The target was an HTH gntR-type domain-containing protein.

Target sequence: MVIEFDPTQPKWTQIADDLRAKIASGEYPPRTLISEVQLERDYGVARITVRKATAALREEGLITTTPGMGSFVAG

Starting minibinder sequence: SREREALRKAFSDPKFLRAFGESLVEAFKKYGVNGDKKKIYEEIIERVEKKAKLSDIMTDYVADFVEENGEILMKVYLPLAKEVLNQ

Computed backbone of the complex, before any changes:
């Protein structure tokens, strides 16, 4: 498992922060596939939680979604 | 733990119990009791979140509960919910 969750805060915000850090550091370079199924496994959370995190990243422009192809790190 | 106490309080609340039971019945009805368990669990979580207007933290706790207790949900909670809701 990738991070330890602070139980006093929503998991989705902590996942979003971790993903932002990985994108910023280049661990997830541009065009890296962001798979919801893999994120569920990596973070040990439900789909609704992953989708809250990825929706926030999409709103911020950090990931983009191409219909029929999936979601990818922007750039 | 904070999570166990929050869940215990929720399952003591009649409004939450009804929302949870309805969500169980609806999710298993949508996919069937022999359907894809992952999809059933996600459906339960999403329906409870909407019906009970869960906070994000409480949604996390309910998600943990559903995913950890799937077999018991099907074998124990679902039959009980059907009896209560069909009276």
């Amino acid at each position: 498992m990738v991070i330890e969750f602070d139980p006093t805060q929503p998991k989705w915000t902590q996942i979003a922060d971790d993903l932002r850090a990985k994108i910023a550091s280049g661990e997830y370079p541009p065009r890296t596939l962001i798979s919801e199924v893999q994120l569920e496994r990596d973070y040990g959370v439900a789909r609704i939680t992953v989708r809250k995190a990825t929706a926030a990243l999409r709103e911020e422009g950090l990931i983009t979604t191409t219909p029929g192809m999936g979601s990818f790190v922007a750039g | 733990s904070r999570e166990r106490e929050a869940l215990r309080k929720a399952f003591s609340d009649p409004k939450f119990l009804r929302a949870f039971g309805e969500s169980l019945v609806e999710a298993f009805k949508k996919y069937g009791v022999n359907g894809d368990k992952k999809k059933i669990y996600e459906e339960i979580i999403e329906r409870v979140e909407k019906k009970a207007k869960l906070s994000d933290i409480m949604t996390d706790y309910v998600a943990d509960f559903v995913e950890e207790n799937g077999e018991i949900l099907m074998k124990v909670y679902l039959p009980l919910a059907k009896e209560v809701l069909n009276q």

All structures and all changes in binding described here were computed predictions, and none was checked by measurement.

## Step 1: Helix 2 and a loop

Lys15Glu + Ser23Ala + Asn34Lys scored far below the starting design, which remained the incumbent. None of these binder positions had steadily touched the target, yet the variant could not be placed reliably against it. The contacts did not explain the loss.

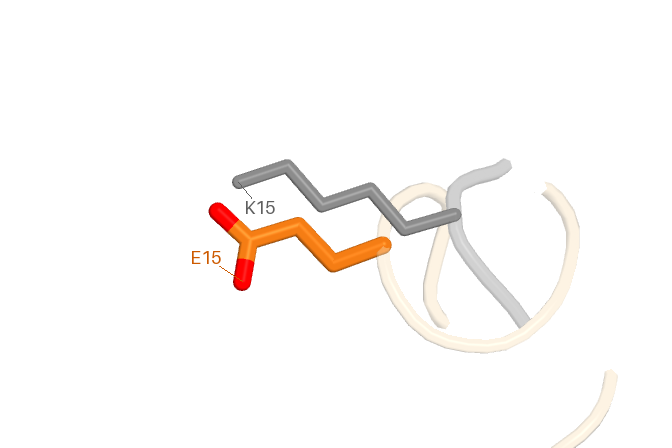
Lys15Glu, with the old side chain gray and the new one orange; target residues, blue in close-ups, are too distant to appear here. Throughout, dashed lines are the polar contacts of just the one model drawn; the description keeps to bonds found in a majority of the models.

## Step 2: Three acidic residues

Glu42Ser + Glu49Arg + Asp56Glu was predicted to bind far worse, with no dependable binding geometry. On binder helix 3, Glu42 had hydrogen-bonded to the backbone of target Arg47, and Glu49 had rested against target Ile48. On helix 4, Asp56 had formed a salt bridge with target Lys52. The mutations' effects could not be separated.

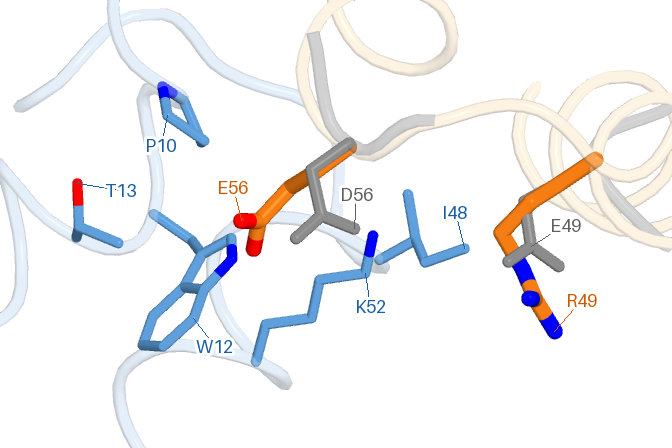
Asp56Glu and Glu49Arg, overlaid on the earlier pose near target Trp12, Ile48 and Lys52.

## Step 3: Position 67

Glu67Phe strengthened the modelled interaction and became the incumbent. The glutamate on binder helix 4 had only grazed target Ala46, and phenylalanine found no steady partner. Binder Asp56 gained packing against target Lys52, so the benefit may have been indirect.

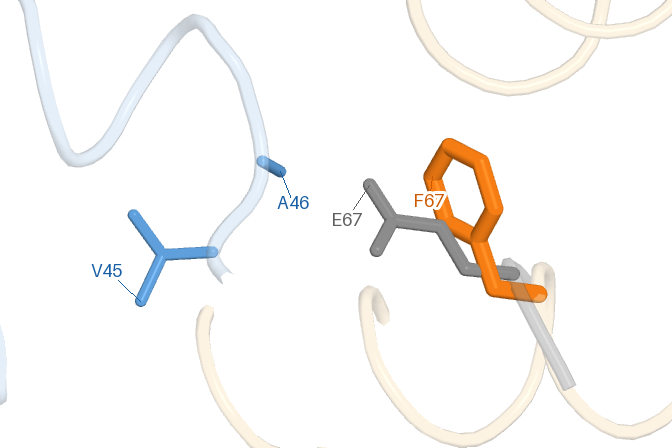
Glu67Phe beside target Val45 and Ala46.

## Step 4: Threonine at 60

Asp60Thr scored far below the incumbent. On binder helix 4, Asp60 had lain against target Lys11, hydrogen-bonding to its backbone and to target Thr49. The variant had no convincing placement, perhaps because neutral, branched threonine could not replace a carboxylate as a hydrogen-bond acceptor.

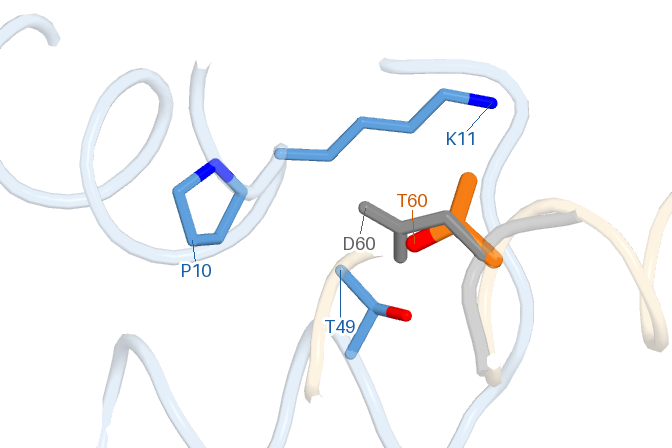
Asp60Thr, overlaid on the earlier pose near target Pro10, Lys11 and Thr49.

## Step 5: Methionine at 56

With Asp56Met, the modelled interaction became much weaker. Binder Asp56 had nestled against target Pro10, Trp12 and Lys52, hydrogen-bonding to the tryptophan and pairing with the lysine's charge. Methionine, uncharged and a poor acceptor, probably could not supply that chemistry, and the complex became uncertain.

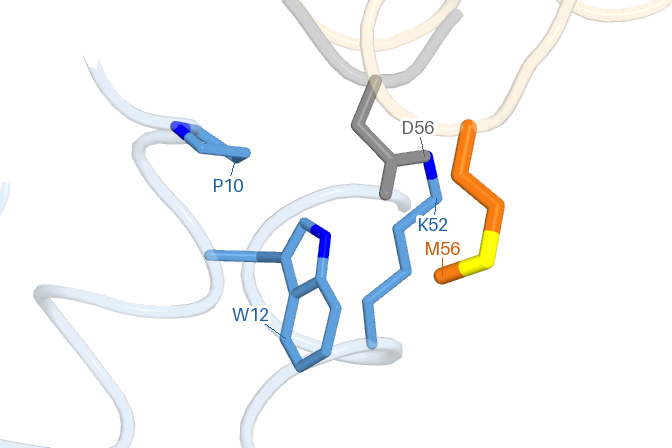
Asp56Met among target Pro10, Trp12 and Lys52.

## Step 6: Positions 42, 56 and 57

Glu42Tyr + Asp56Glu + Ile57Glu was predicted to bind much worse. Besides altering the binder's partners for target Arg47 and Trp12, it put a charge where hydrophobic Ile57 had covered the target's loop residues Gln9 and Pro10. No reliable complex emerged, and no single mutation could be blamed.

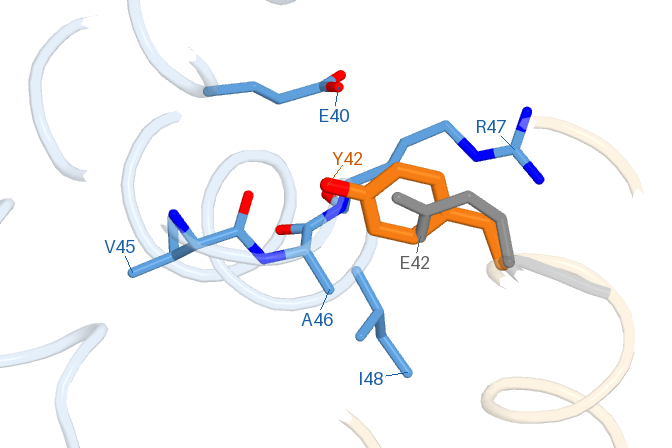
Glu42Tyr, overlaid on the earlier pose near target Glu40, Ala46 and Arg47.

## Step 7: Phenylalanine at 56

Asp56Phe scored far below the incumbent and left the binder's position unresolved. An aromatic ring might seem suited to target Pro10 and Trp12, but it offered neither aspartate's hydrogen bond nor its salt bridge, a likely reason for the loss.

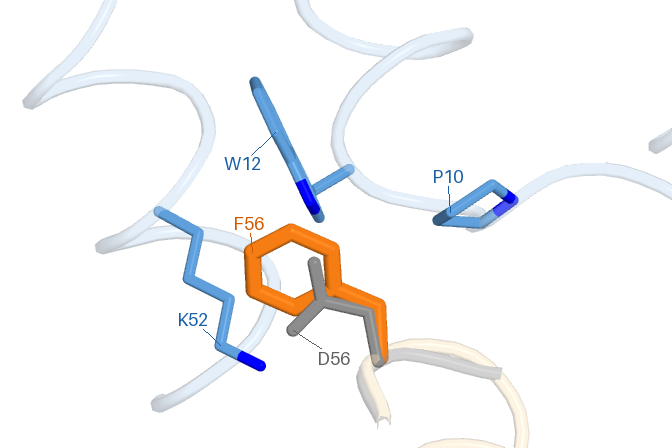
Asp56Phe, overlaid on the earlier pose near target Pro10, Trp12 and Lys52.

## Step 8: Positions 3, 25 and 42

Glu3Arg + Val25Gly + Glu42Asn was predicted to bind better, and all three mutations were carried forward. Binder positions 3 and 25 had no lasting target contact before or after. Asn42 kept the packing and backbone hydrogen bond with target Arg47 while removing a negative charge near target Glu40. Relief of that repulsion plausibly helped, although this step did not isolate it. Target Ala46 now met binder Phe67 instead of residue 42, and binder Asp56 lost its packing against target Lys52 but kept the salt bridge.

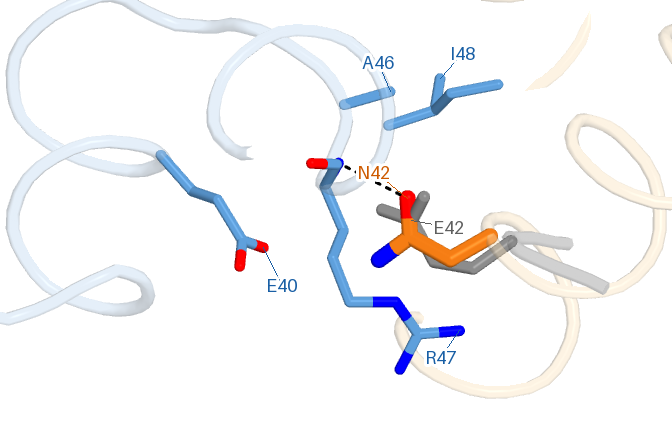
Glu42Asn beside target Glu40, Ala46, Arg47 and Ile48.

## Step 9: Positions 45, 46 and 56

Ile45Met + Glu46His + Asp56Gly greatly weakened the modelled interaction, leaving no trustworthy arrangement. Binder Ile45 had only brushed target Ala46 and Ile48, whereas Glu46 had leaned on Ile48 and formed a salt bridge with target Arg47. Removing the carboxylates at 46 and 56 may have contributed, as may glycine's tendency to loosen helices.

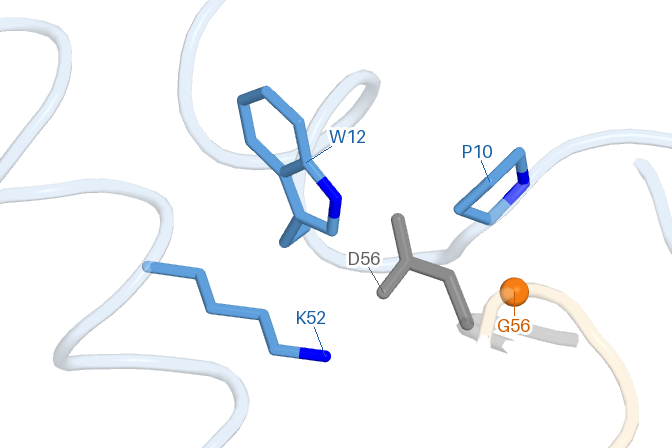
Asp56Gly, overlaid on the earlier pose near target Pro10, Trp12 and Lys52.

## Step 10: Position 76

Val76Lys scored above the incumbent and replaced it. Neither the hydrophobic valine nor the charged lysine on binder helix 4 touched the target consistently, so the contacts offered no explanation.

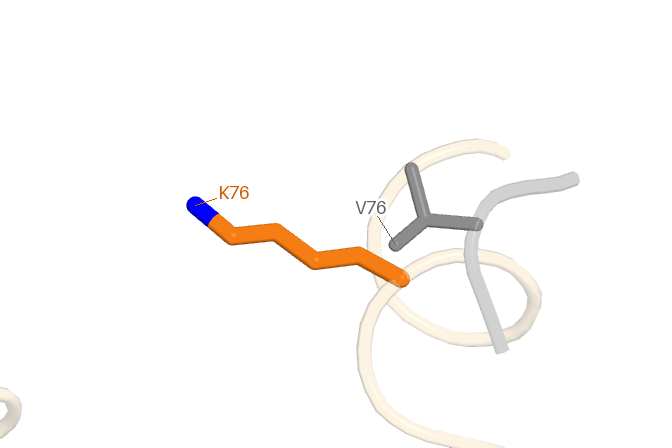
Val76Lys, with no target residue near enough to draw.

## Step 11: Glutamate at 56

Asp56Glu alone was predicted to bind worse. The binder's glutamate still met target Pro10 and Trp12 and kept the hydrogen bond to Trp12, but the salt bridge with target Lys52 disappeared. Charge alone seemed insufficient: the extra methylene probably put the carboxylate where it could not serve both partners.

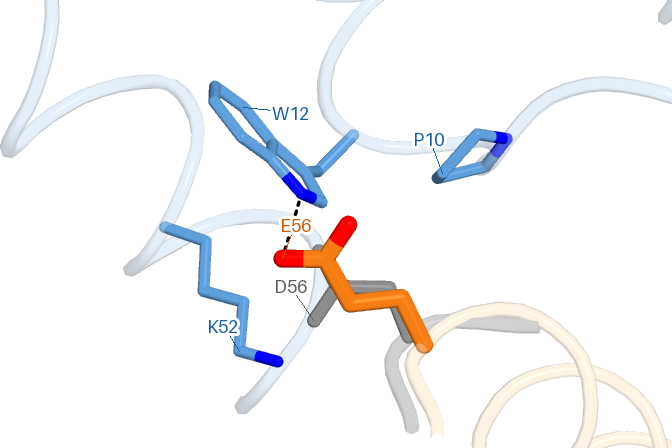
Asp56Glu among target Pro10, Trp12 and Lys52.

## Step 12: Positions 42, 53 and 60

Asn42Glu + Lys53Gly + Asp60Glu scored far below the incumbent. Binder Glu42 again brought a like charge near target Glu40, while loop position 53 still lacked a steady partner. Binder Glu60 touched target Pro10 and Lys11 and hydrogen-bonded to the backbones of Lys11 and Trp12. Binder Glu49 gained a salt bridge with target Lys52, and Phe67 left target Ala46. Repulsion, loop flexibility or strain at 60 may have outweighed the new contacts.

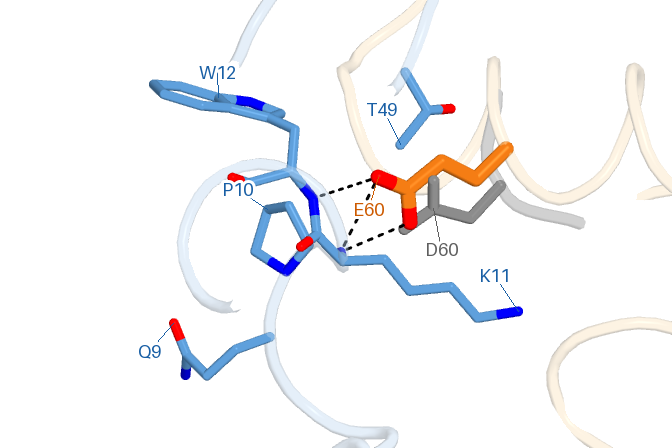
Asp60Glu beside target Pro10, Lys11, Trp12 and Thr49.

## Step 13: Leucine at 67

Phe67Leu left the modelled interaction about the same and was not kept. Leucine sat against target Ala46 as phenylalanine had, suggesting that this contact needed no aromatic ring. Binder Asn42 gained a hydrogen bond to target Glu40, without evident net benefit.

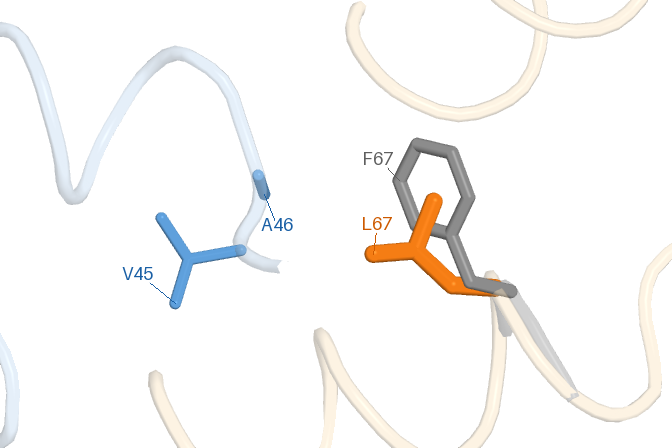
Phe67Leu beside target Val45 and Ala46.

## Step 14: Positions 46, 57 and 64

Glu46Gln + Ile57Gln + Asp64Gly was predicted to bind far worse and could not be positioned with confidence. The binder lost the charges through which Glu46 had paired with target Arg47 and Asp64 with target Lys11. Its side chain facing target Gln9 and Pro10 also became polar. Any of these changes could have mattered.

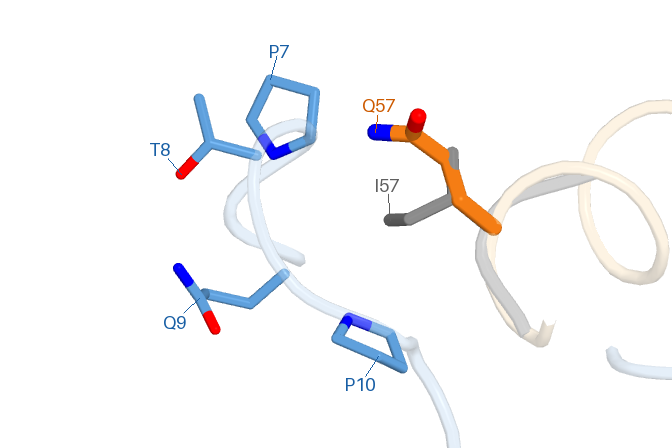
Ile57Gln, overlaid on the earlier pose near target Pro7, Thr8, Gln9 and Pro10.

## Step 15: Serine at 60

The modelled interaction became far weaker with Asp60Ser, and no clear binding mode remained. Serine, short and neutral, probably could not reproduce aspartate's hold on the backbone of target Lys11. Since serine is unbranched, branching alone was unlikely to explain threonine's earlier result.

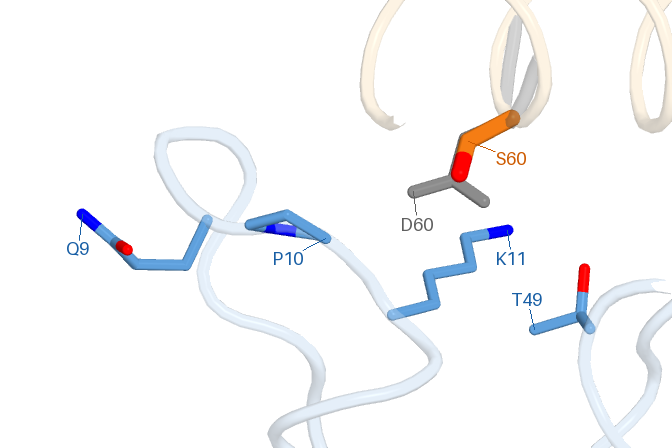
Asp60Ser, overlaid on the earlier pose near target Pro10, Lys11 and Thr49.

## Step 16: Tyrosine at 56

Asp56Tyr scored far below the incumbent. The ring lay against target Pro10, Trp12 and Lys52, but the hydrogen bond and salt bridge were gone, and binder Thr59 lost contact with target Ile48. Packing apparently could not substitute for the polar interactions.

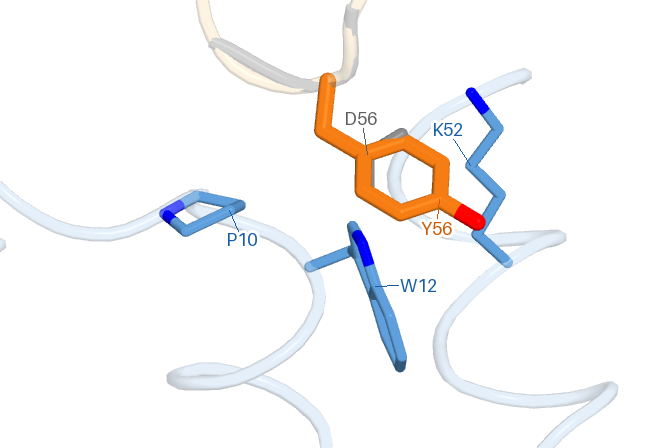
Asp56Tyr among target Pro10, Trp12 and Lys52.

## Step 17: Position 63

Ala63Ile was predicted to bind worse. On binder helix 4, alanine had scarcely reached target Ala46. Isoleucine pressed against it, but binder Phe67 lost that same contact, suggesting competition for limited space. A new salt bridge between binder Glu49 and target Lys52 did not compensate.

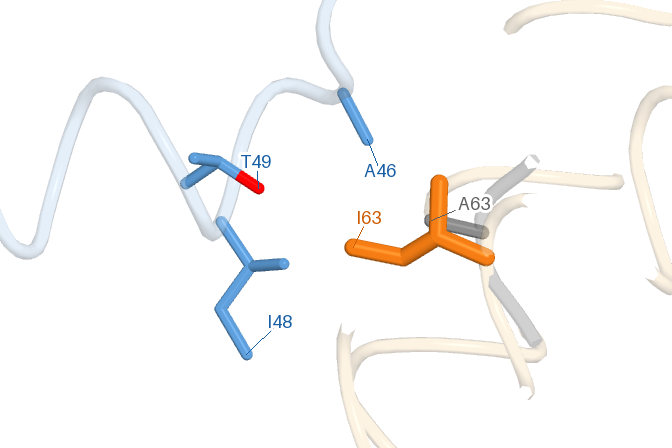
Ala63Ile beside target Ala46, Ile48 and Thr49.

## Step 18: Positions 42, 43 and 60

Asn42Asp + Glu43Gln + Asp60Gln made the modelled interaction much weaker and its geometry uncertain. Binder Glu43 had only skimmed target Arg47. Likelier causes, neither isolated here, were the return of negative charge near target Glu40 and the loss of the carboxylate facing the backbone of target Lys11.

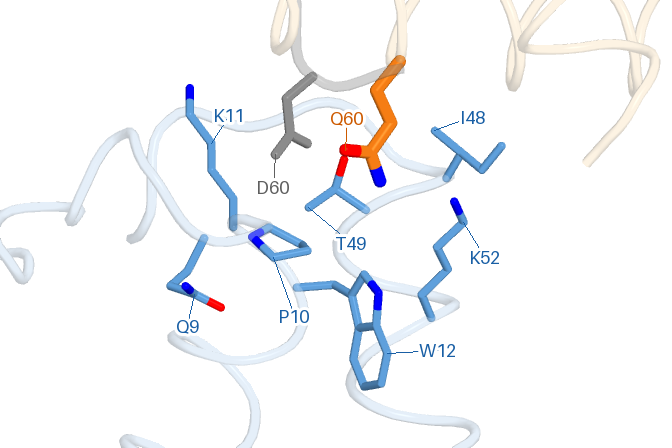
Asp60Gln, overlaid on the earlier pose near target Lys11, Trp12 and Thr49.

## Step 19: Position 43

Glu43Trp scored about level with the incumbent and was not adopted. The glutamate on binder helix 3 had made only glancing contact with target Arg47, and tryptophan made no persistent contact, consistent with a tolerant position at the interface's edge.

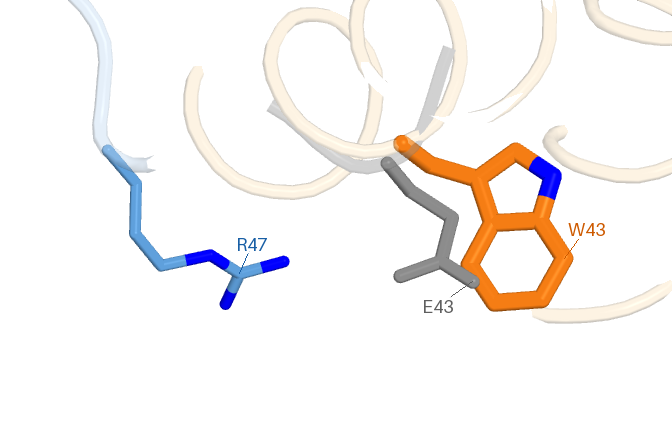
Glu43Trp near target Arg47.

## The resulting design

The best design carried Glu3Arg + Val25Gly + Glu42Asn + Glu67Phe + Val76Lys and was predicted to bind far better than the start, with a confidently modelled interface.

Final sequence: SRRREALRKAFSDPKFLRAFGESLGEAFKKYGVNGDKKKIYNEIIERVEKKAKLSDIMTDYVADFVFENGEILMKKYLPLAKEVLNQ

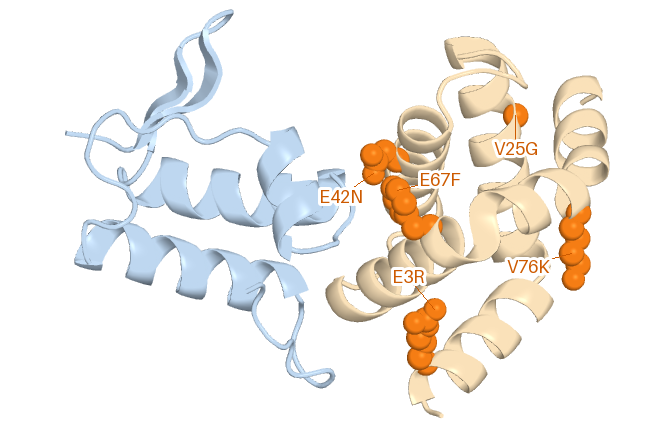
The final complex, with the target pale blue, the binder pale orange and side chains differing from the start as orange spheres.

## What the predictions favored

The predictions most clearly favored aspartate at binder positions 56 and 60. Asp56 linked target Trp12 and Lys52, while Asp60 held the backbone of target Lys11. Every variant replacing either scored lower, even the conservative Asp56Glu.

Around them, the favored binder placed hydrophobic Ile57 against target Gln9 and Pro10, and Glu46, Glu49 and Thr59 against target Ile48. Its acidic Glu46 and Asp64 paired with target Arg47 and Lys11, respectively. None of these supporting positions was mutated alone. Phenylalanine or leucine at 67 suited target Ala46, and neutral asparagine at 42 appeared to suit the backbone of target Arg47, although that evidence came from combined mutations.

The predictions argued against lengthening or neutralizing either key aspartate, against a bulky isoleucine at 63 and, more tentatively, against negative charge near target Glu40.